# Tuning a nanobody against Hydrogenimonas endonuclease V

Let us begin with a phenylalanine. It sits in a loop of our target, endonuclease V from Hydrogenimonas, offering an aromatic surface in a site otherwise rich in glutamates.

Here is the target: MIFALDVCYRGGEAFSAAVGFSSFEARSPRIEYTDRSDIACNYIPGEFYRRELPAVVHLIERYRLEPELLIVDGYVTLDENGRAGFGYALYEYFEQRVPVIGVAKSRFGKISSLHELYRGGSRRPLYITAAGIEIEEAKEAIGKMHGPYRIPDILRYVDRLSRYECGEGKSLPPEKGGNQVT

And here is the starting nanobody: QVQLVESGGGLVQPGGSLRLSCAASGFTISLYGMGWFRQDPGKEREFVAALSISGGSTAYADSVKGRFTISRDNAKNTLYLQMNNPKPEDTAVYYCARDIYVVASTSPSDVDYWGQGTQVTVSS

Folding the sequences together gives this model.
Amino acid sequence: MIFALDVCYRGGEAFSAAVGFSSFEARSPRIEYTDRSDIACNYIPGEFYRRELPAVVHLIERYRLEPELLIVDGYVTLDENGRAGFGYALYEYFEQRVPVIGVAKSRFGKISSLHELYRGGSRRPLYITAAGIEIEEAKEAIGKMHGPYRIPDILRYVDRLSRYECGEGKSLPPEKGGNQVT
Amino acid sequence: QVQLVESGGGLVQPGGSLRLSCAASGFTISLYGMGWFRQDPGKEREFVAALSISGGSTAYADSVKGRFTISRDNAKNTLYLQMNNPKPEDTAVYYCARDIYVVASTSPSDVDYWGQGTQVTVSS
């Protein structure tokens, strides 16, 4: 199963969400998970993954997730020299057995246009990075995901799910509630 | 147009080896669960081997474990079945299959595209 992950932070706590789906063309997730944990470390500039990784690992271990591929909000690699982002730390957590695709909404540093993916007629790209899968394959995977806008519908849903758990007041999409949707 | 074209079938002696190939076109092989099935005349297609998109998750029918190996070459968009130490019971038409899911199942009902098949005959 593919899992898309997102985390929302509020009041020294992390609220993580995972949604599972069986095909890149899926219209909606088959299953969803939410988790709540304390932020394990202080934010350090330039170390974007220090609070994300503990929160996501806590969710993965709580529910014993066995992903075939992971999609994260952010970067796997931060530059052409392979400087590690959150997605790479997650790739190492799985001992390089699970491909990770990073989908970032904003440019970080001097990332090349190779990583740019345009969707839904948007003039702003998504920034795609990957480990355990080639960048062109990762871009194809994200490009074929369901939705008429820049951000795929499932990735919008997992963002909303984490923010709802965080208490940010967004309504969930019209999906089945609980720990499994179809 | 999605197509799966098998090759490399033929006659093999027991204890020999044979490598089946499946050239995929119209889709990227690494984004789908892939598998091999086989069929004897008058029987349903039988699961042989499966490979998930991660490339590290494999499944085999008990009858072929330790003898057959599924693999892929993403640069060539090609799936393989290495058949070592084949037995007369392995005589069948072998089919390349694309699963509707990223983890290939052992069920033919989850296959959305089939190849035309390649005959493997293991002499007795």
């Amino acid at each position: 199963m593919i899992f898309a992950l997102d985390v929302c932070y509020r009041g020294g706590e992390a609220f993580s969400a995972a949604v599972g789906f069986s095909s890149f063309e899926a219209r909606s997730p088959r299953i969803e998970y939410t988790d709540r944990s304390d932020i394990a470390c202080n934010y350090i500039p330039g170390e974007f993954y220090r609070r994300e990784l503990p929160a996501v690992v806590h969710l993965i271990e709580r529910y014993r997730l066995e992903p075939e591929l992971l999609i994260v909000d952010g970067y796997v690699t931060l530059d052409e020299n392979g400087r590690a982002g959150f997605g790479y730390a997650l790739y190492e957590y799985f001992e390089q057995r699970v491909p990770v695709i990073g989908v970032a909404k904003s440019r970080f540093g001097k990332i090349s246009s190779l990583h740019e993916l345009y969707r839904g007629g948007s003039r702003r790209p998504l920034y795609i990075t990957a480990a355990g899968i080639e960048i062109e394959e990762a871009k194809e995977a994200i490009g074929k995901m369901h939705g008429p806008y820049r951000i795929p519908d499932i990735l919008r849903y997992v963002d909303r799910l984490s923010r709802y758990e965080c208490g940010e007041g967004k309504s969930l999409p019209p999906e089945k509630g609980g720990n499994q949707v179809t | 147009q999605v197509q799966l074209v098998e090759s490399g079938g033929g006659l093999v002696q027991p204890g020999g080896s044979l490598r089946l190939s499946c050239a995929a076109s119209g889709f990227t092989i690494s984004l789908y669960g892939m598998g091999w099935f086989r069929q004897d005349p008058g029987k349903e297609r039988e699961f042989v081997a499966a490979l998930s998109i991660s490339g590290g998750s494999t499944a085999y029918a008990d009858s072929v474990k330790g003898r057959f190996t599924i693999s892929r070459d993403n640069a060539k968009n090609t799936l393989y079945l290495q058949m070592n130490n084949p037995k007369p019971e392995d005589t069948a038409v072998y089919y390349c299959a694309r699963d509707i899911y990223v983890v290939a199942s052992t069920s033919p009902s989850d296959v959305d595209y089939w190849g035309q098949g390649t005959q493997v005959t293991v002499s007795s």

Numbering runs sequentially along each chain, without an antibody scheme. Every structure and outcome here was computed by a structural model, so the effects are plausible but untested.

At the start, the nanobody's Leu31, Ile53 and Val102, from CDR1, CDR2 and CDR3 respectively, converged on that phenylalanine, the target's Phe24. Each trial made a mutation in the incumbent, the best nanobody so far.

## 1. Ser52Lys

Ser52Lys fell far behind the incumbent in predicted binding. This CDR2 serine only grazed the target's Glu68, and with lysine no reliable pose emerged. Opposite charges might seem attractive, but there was probably no room for so long a side chain.

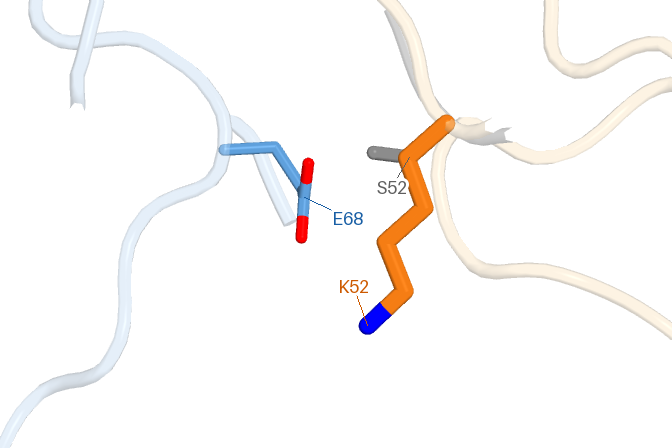
Ser52Lys overlaid on the earlier pose near Glu68, with the old side chain gray, the new one orange and target residues blue. These views use one predicted model apiece and draw its polar contacts as dashes; a bond that most other predictions lack is treated as absent in the text.

## 2. Ser54Gly

With Ser54Gly, expected affinity dropped sharply. The CDR2 serine had hydrogen-bonded to the target's Glu68. Glycine removed its hydroxyl and left the placement uncertain, suggesting that this bond helped anchor the loop.

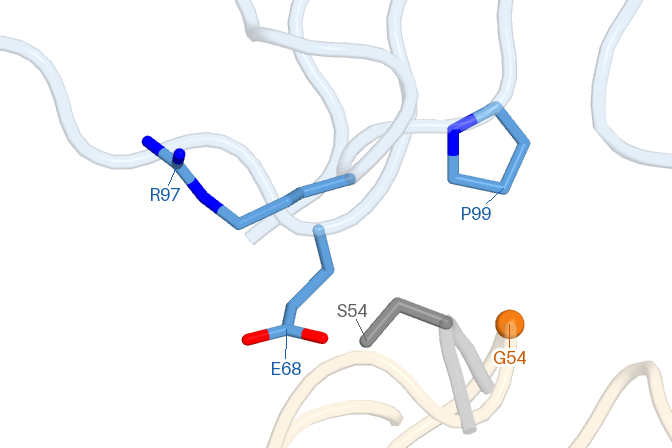
Ser54Gly overlaid on the earlier pose, near target Glu68, Arg97 and Pro99.

## 3. Ser52Gly

When Ser52Gly was made, binding was predicted to be better, and the variant became the incumbent. Glycine still only brushed the target's Glu68, but its neighbors benefited: the backbones of Ile53 and Ser54 gained hydrogen bonds to that glutamate, and the nanobody's Val102 now rested against it. Removing the side chain apparently let CDR2 settle around the carboxylate.

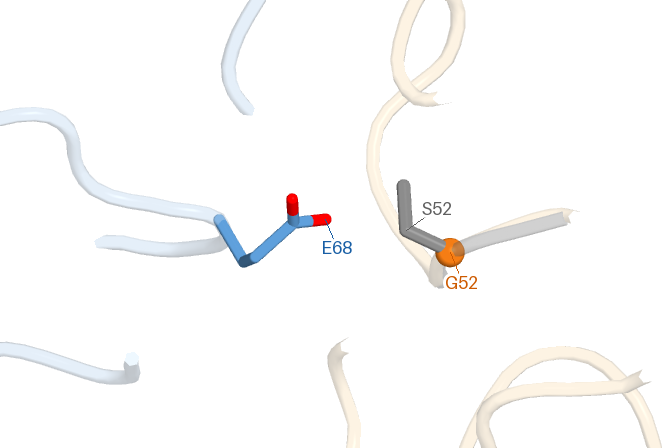
Ser52Gly beside target Glu68.

## 4. Gly56Asp

Gly56Asp underperformed the incumbent by a wide predicted margin. The CDR2 glycine lay at the fringe of the target's Arg97, yet aspartate yielded no dependable pose, let alone a salt bridge. The loop may need glycine's small size or backbone freedom.

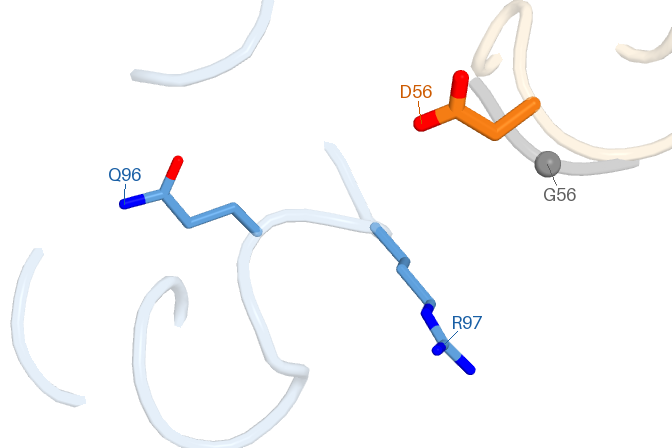
Gly56Asp overlaid on the earlier pose, near target Gln96 and Arg97.

## 5. Tyr101Ser

After Tyr101Ser, computed affinity fell steeply. The CDR3 tyrosine had leaned on the target's Ser22, and the serine variant could not be placed with confidence. The ring probably supplied contact surface or supported the loop.

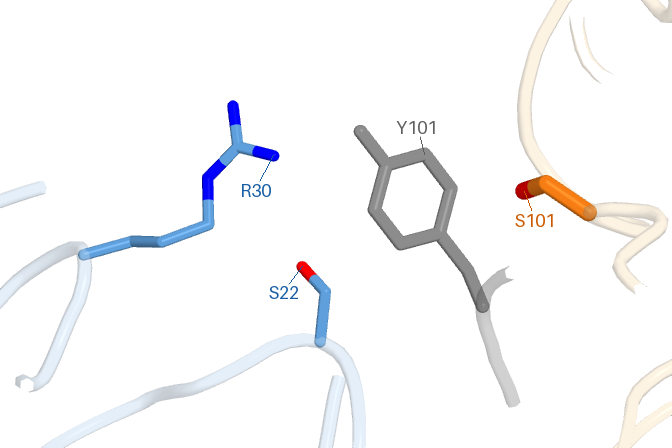
Tyr101Ser overlaid on the earlier pose, near target Ser22 and Arg30.

## 6. Ser109Asp

Once Ser109Asp was introduced, binding looked much poorer in the model. Neither residue at this CDR3 position consistently touched the target. Even so, the nanobody's Ile53 lost its packing and backbone hydrogen bond with target Glu68. The contacts do not reveal how the effect traveled.

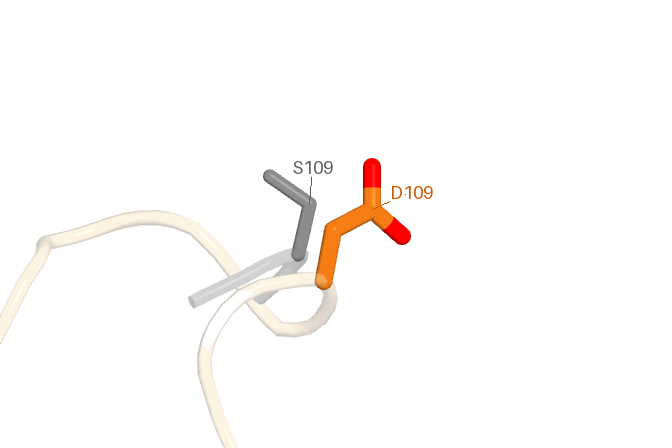
Ser109Asp, with no target residue close enough to draw.

## 7. Ile53Asp

Ile53Asp stood far below the incumbent in the predictions. The CDR2 isoleucine had nestled against the target's Phe24, Glu68 and Leu69, with its backbone bonded to Glu68. Aspartate gave no trustworthy pose, plausibly because it put a charge against nonpolar side chains and beside another acid.

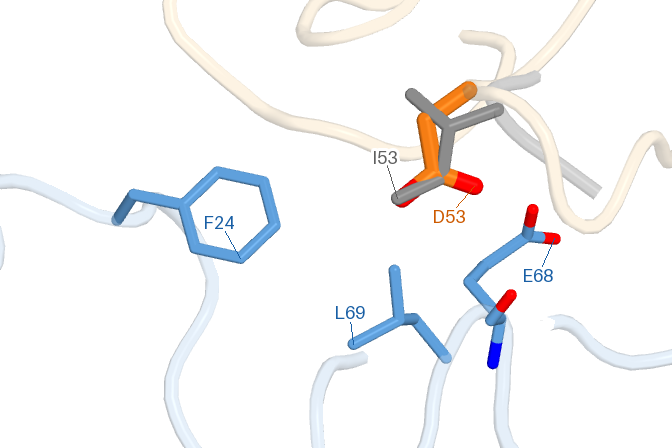
Ile53Asp overlaid on the earlier pose, near target Phe24, Glu68 and Leu69.

## 8. Ser30Trp

With Ser30Trp came a large decrease in predicted affinity. This CDR1 serine had hydrogen-bonded to Glu137 on a target helix. With tryptophan the pose became unreliable, and I suspect the ring both broke that bond and crowded the helix.

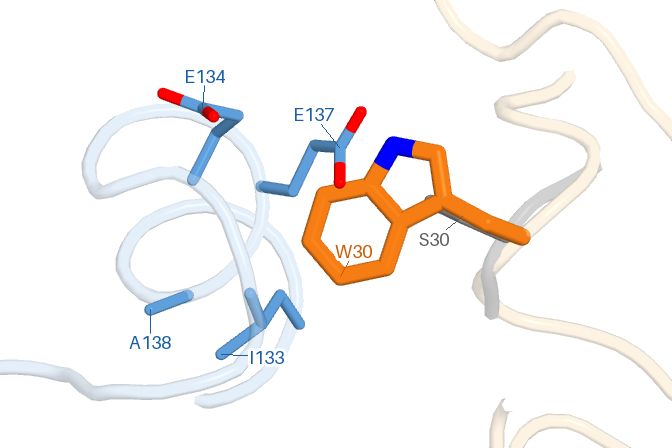
Ser30Trp overlaid on the earlier pose, near target Ile133, Glu134, Glu137 and Ala138.

## 9. Asp99Asn

When Asp99Asn was made, modelled binding improved, and the mutation was carried forward. Neither residue at this CDR3 position kept a steady contact with the target, so the interface offers no direct explanation. Neutralizing the acid might have favored a useful loop shape, but that is conjecture.

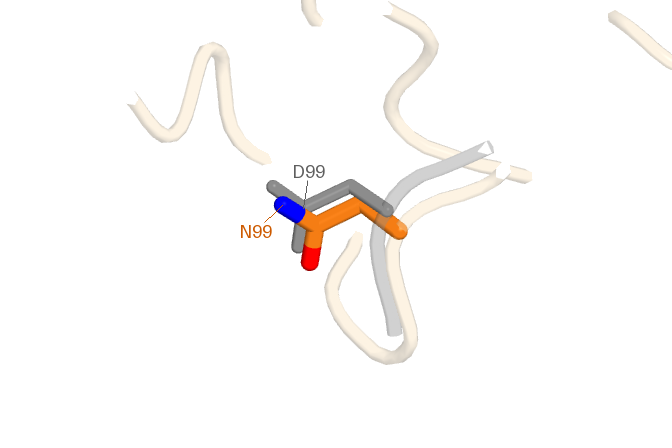
Asp99Asn, with no target residue close enough to draw.

## 10. Ser30Tyr

Ser30Tyr trailed the incumbent badly in predicted binding. Serine's hydrogen bond to the target's Glu137 gave way to an unresolved pose. Tyrosine also has a hydroxyl, but holds it much farther out. Taken with tryptophan, this suggested a spot suited to a short donor.

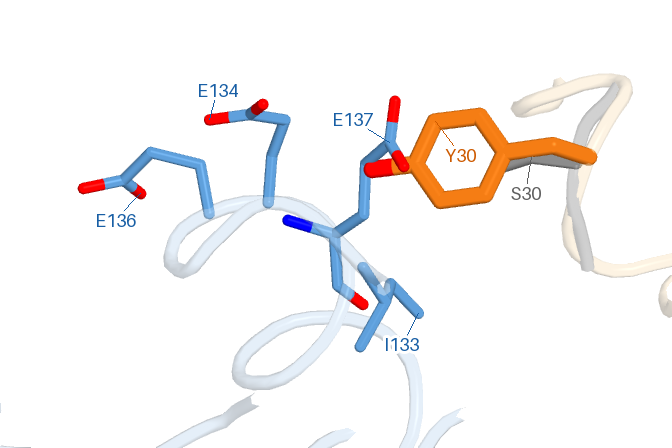
Ser30Tyr overlaid on the earlier pose, near target Ile133, Glu134, Glu136 and Glu137.

## 11. Ser54Asp

Following Ser54Asp, affinity was expected to fall substantially. By now the serine lay against the target's Glu68 and bonded to it through both side chain and backbone. Aspartate produced no convincing pose. Like glycine it lacked the hydroxyl, and it probably repelled the glutamate too.

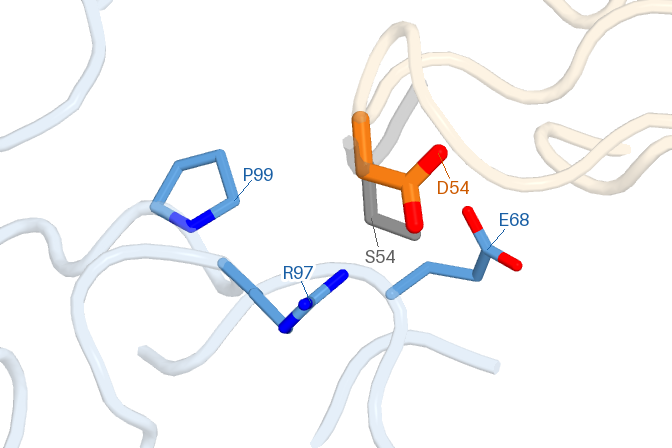
Ser54Asp overlaid on the earlier pose, near target Glu68, Arg97 and Pro99.

## 12. Val102Ser

With Val102Ser in place, predicted binding was much weaker. The CDR3 valine had packed against the target's Ile2, Phe24 and Glu68 while pairing backbone to backbone with Ser22. Serine kept the Ile2 contact and the pairing, and added hydrogen bonds to Glu68 and the Ser22 backbone.

However, it no longer reached Phe24. The nanobody's Ile53 also lost that ring, and Gly55 lost a backbone bond with target Arg97. Extra hydrogen bonds apparently could not repay the lost nonpolar packing.

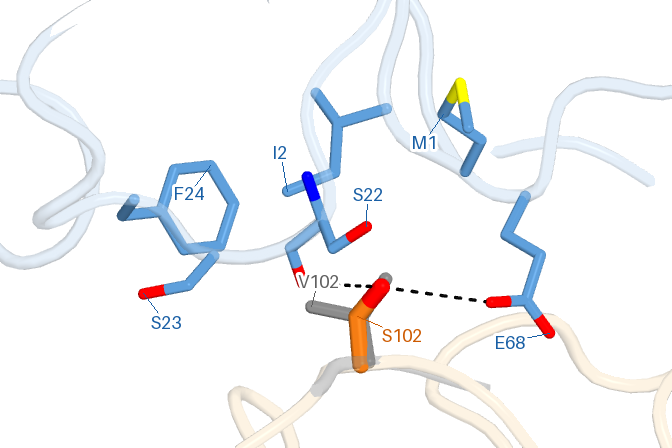
Val102Ser among target Met1, Ile2, Ser22, Ser23, Phe24 and Glu68.

## 13. Val103Glu

Val103Glu outperformed the incumbent in predicted binding and took its place. The CDR3 valine had rested on the target's Glu68. Glutamate instead lay against target Met1 and Ser22, hydrogen-bonding to the backbone of Met1 and to Ser22. An acid could evidently suit this acidic site, provided it reached hydrogen-bond donors.

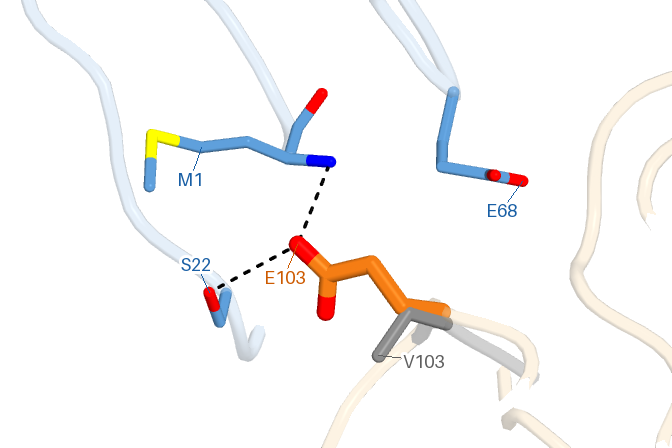
Val103Glu near target Met1, Ser22 and Glu68.

## 14. Ser54Leu

With Ser54Leu, computed affinity decreased greatly. Leucine gave up serine's hold on the target's Glu68 and settled against target Pro99 and Ile133. The nanobody's Glu103 gained contact with Glu68, but Ile53 and Gly55 lost their backbone bonds to target Glu68 and Arg97, and Thr28 stopped packing against target Glu137. The new hydrophobic contact seemingly came at the cost of a wider network.

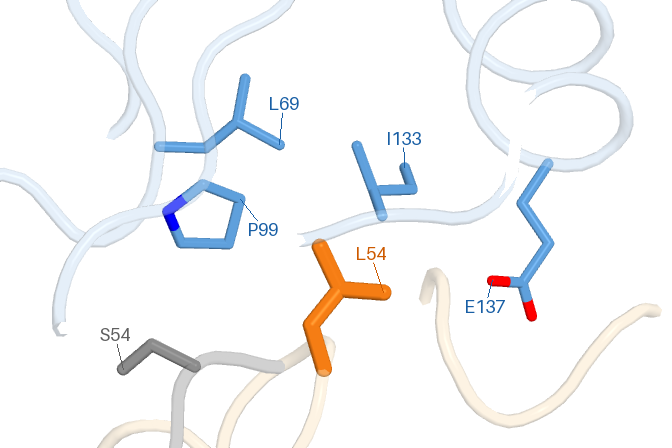
Ser54Leu with the old binder overlaid on the new pose, near target Leu69, Pro99, Ile133 and Glu137.

## 15. Leu31Pro

When Leu31Pro was made, the model expected far poorer binding. The CDR1 leucine had bridged the target's Phe24 and the helix residues Glu140 and Ala141. Proline left no credible pose, probably because it has less reach and constrains the backbone.

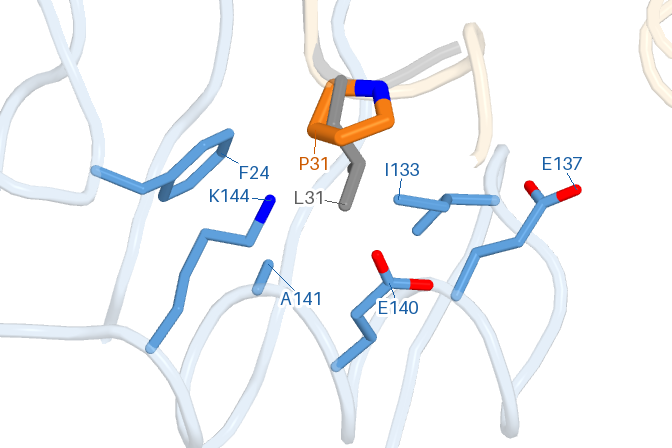
Leu31Pro overlaid on the earlier pose, near target Phe24, Glu140 and Ala141.

## 16. Leu31Phe

Leu31Phe placed well short of the incumbent in predicted binding, a large setback. The ring kept leucine's contacts with target Phe24, Glu140 and Ala141, and even added Glu137. But the nanobody's Ile53 and Val102 both lost Phe24, as though the bulkier residue had displaced its partners.

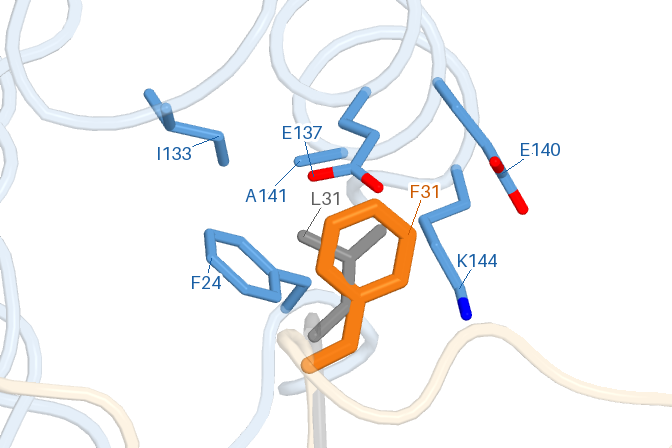
Leu31Phe among target Phe24, Glu137, Glu140 and Ala141.

## 17. Leu31Tyr

After Leu31Tyr, expected affinity was much lower. Where leucine had fitted between the target's Phe24 and its helix, tyrosine could not be docked reliably. With proline and both aromatics faring poorly, shape seemed to matter here as much as hydrophobicity.

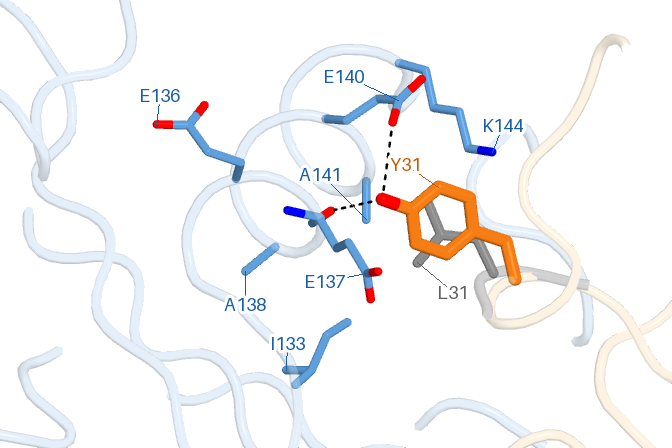
Leu31Tyr overlaid on the earlier pose, near target Glu137, Glu140, Ala141 and Lys144.

## 18. Val102Tyr

With Val102Tyr introduced, binding was predicted to be far worse. Valine had been enclosed by the target's Met1, Ile2, Ser22, Phe24 and Glu68, its backbone paired with Ser22. Tyrosine left the pose undetermined. Serine had probably been too small and polar for this niche, and tyrosine too large.

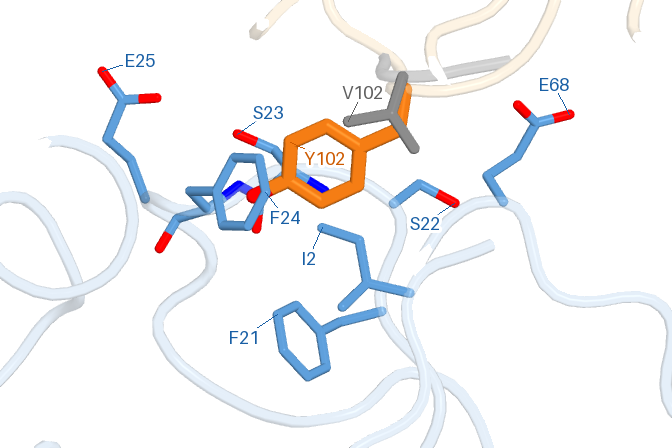
Val102Tyr overlaid on the earlier pose, near target Ile2, Ser22, Phe24 and Glu68.

## What this target wants

The best design carried Ser52Gly/Asp99Asn/Val103Glu. It was predicted to bind far better than the starting nanobody, with a confidently modelled interface.

Here is its sequence: QVQLVESGGGLVQPGGSLRLSCAASGFTISLYGMGWFRQDPGKEREFVAALGISGGSTAYADSVKGRFTISRDNAKNTLYLQMNNPKPEDTAVYYCARNIYVEASTSPSDVDYWGQGTQVTVSS

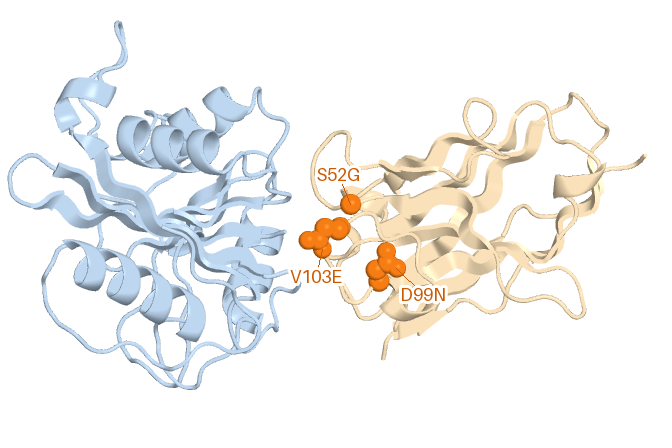
The final complex, with the target pale blue, the binder pale orange and the side chains that differ from the start as orange spheres.

So what did the predictions favor? First, snug aliphatic side chains around the target's Phe24: the nanobody's Leu31, Ile53 and Val102, with Val102 also pairing its backbone with target Ser22.

Second, they favored short donors facing the target's glutamates: Ser30 for Glu137 and Ser54 for Glu68. Glycine at binder position 52 seemed to let the CDR2 backbone join in, and Gly56 was better left alone. In the final model, the nanobody's Ser57 also bonded to target Glu68, Gly55 to Arg97, Thr28 to Glu140 and Tyr32 to Lys144.

Third, in CDR3 they favored Tyr101 against target Ser22 and Glu103 reaching target Met1 and Ser22. Away from the interface, they preferred Asn99 and Ser109 to aspartates, for unclear reasons.

The predictions argued against aromatics at binder positions 30, 31 and 102, proline at 31, lysine at 52, aspartate at 53, 54 or 56, and any exchange that added contacts at one residue while loosening the shared hold on target Phe24 or Glu68.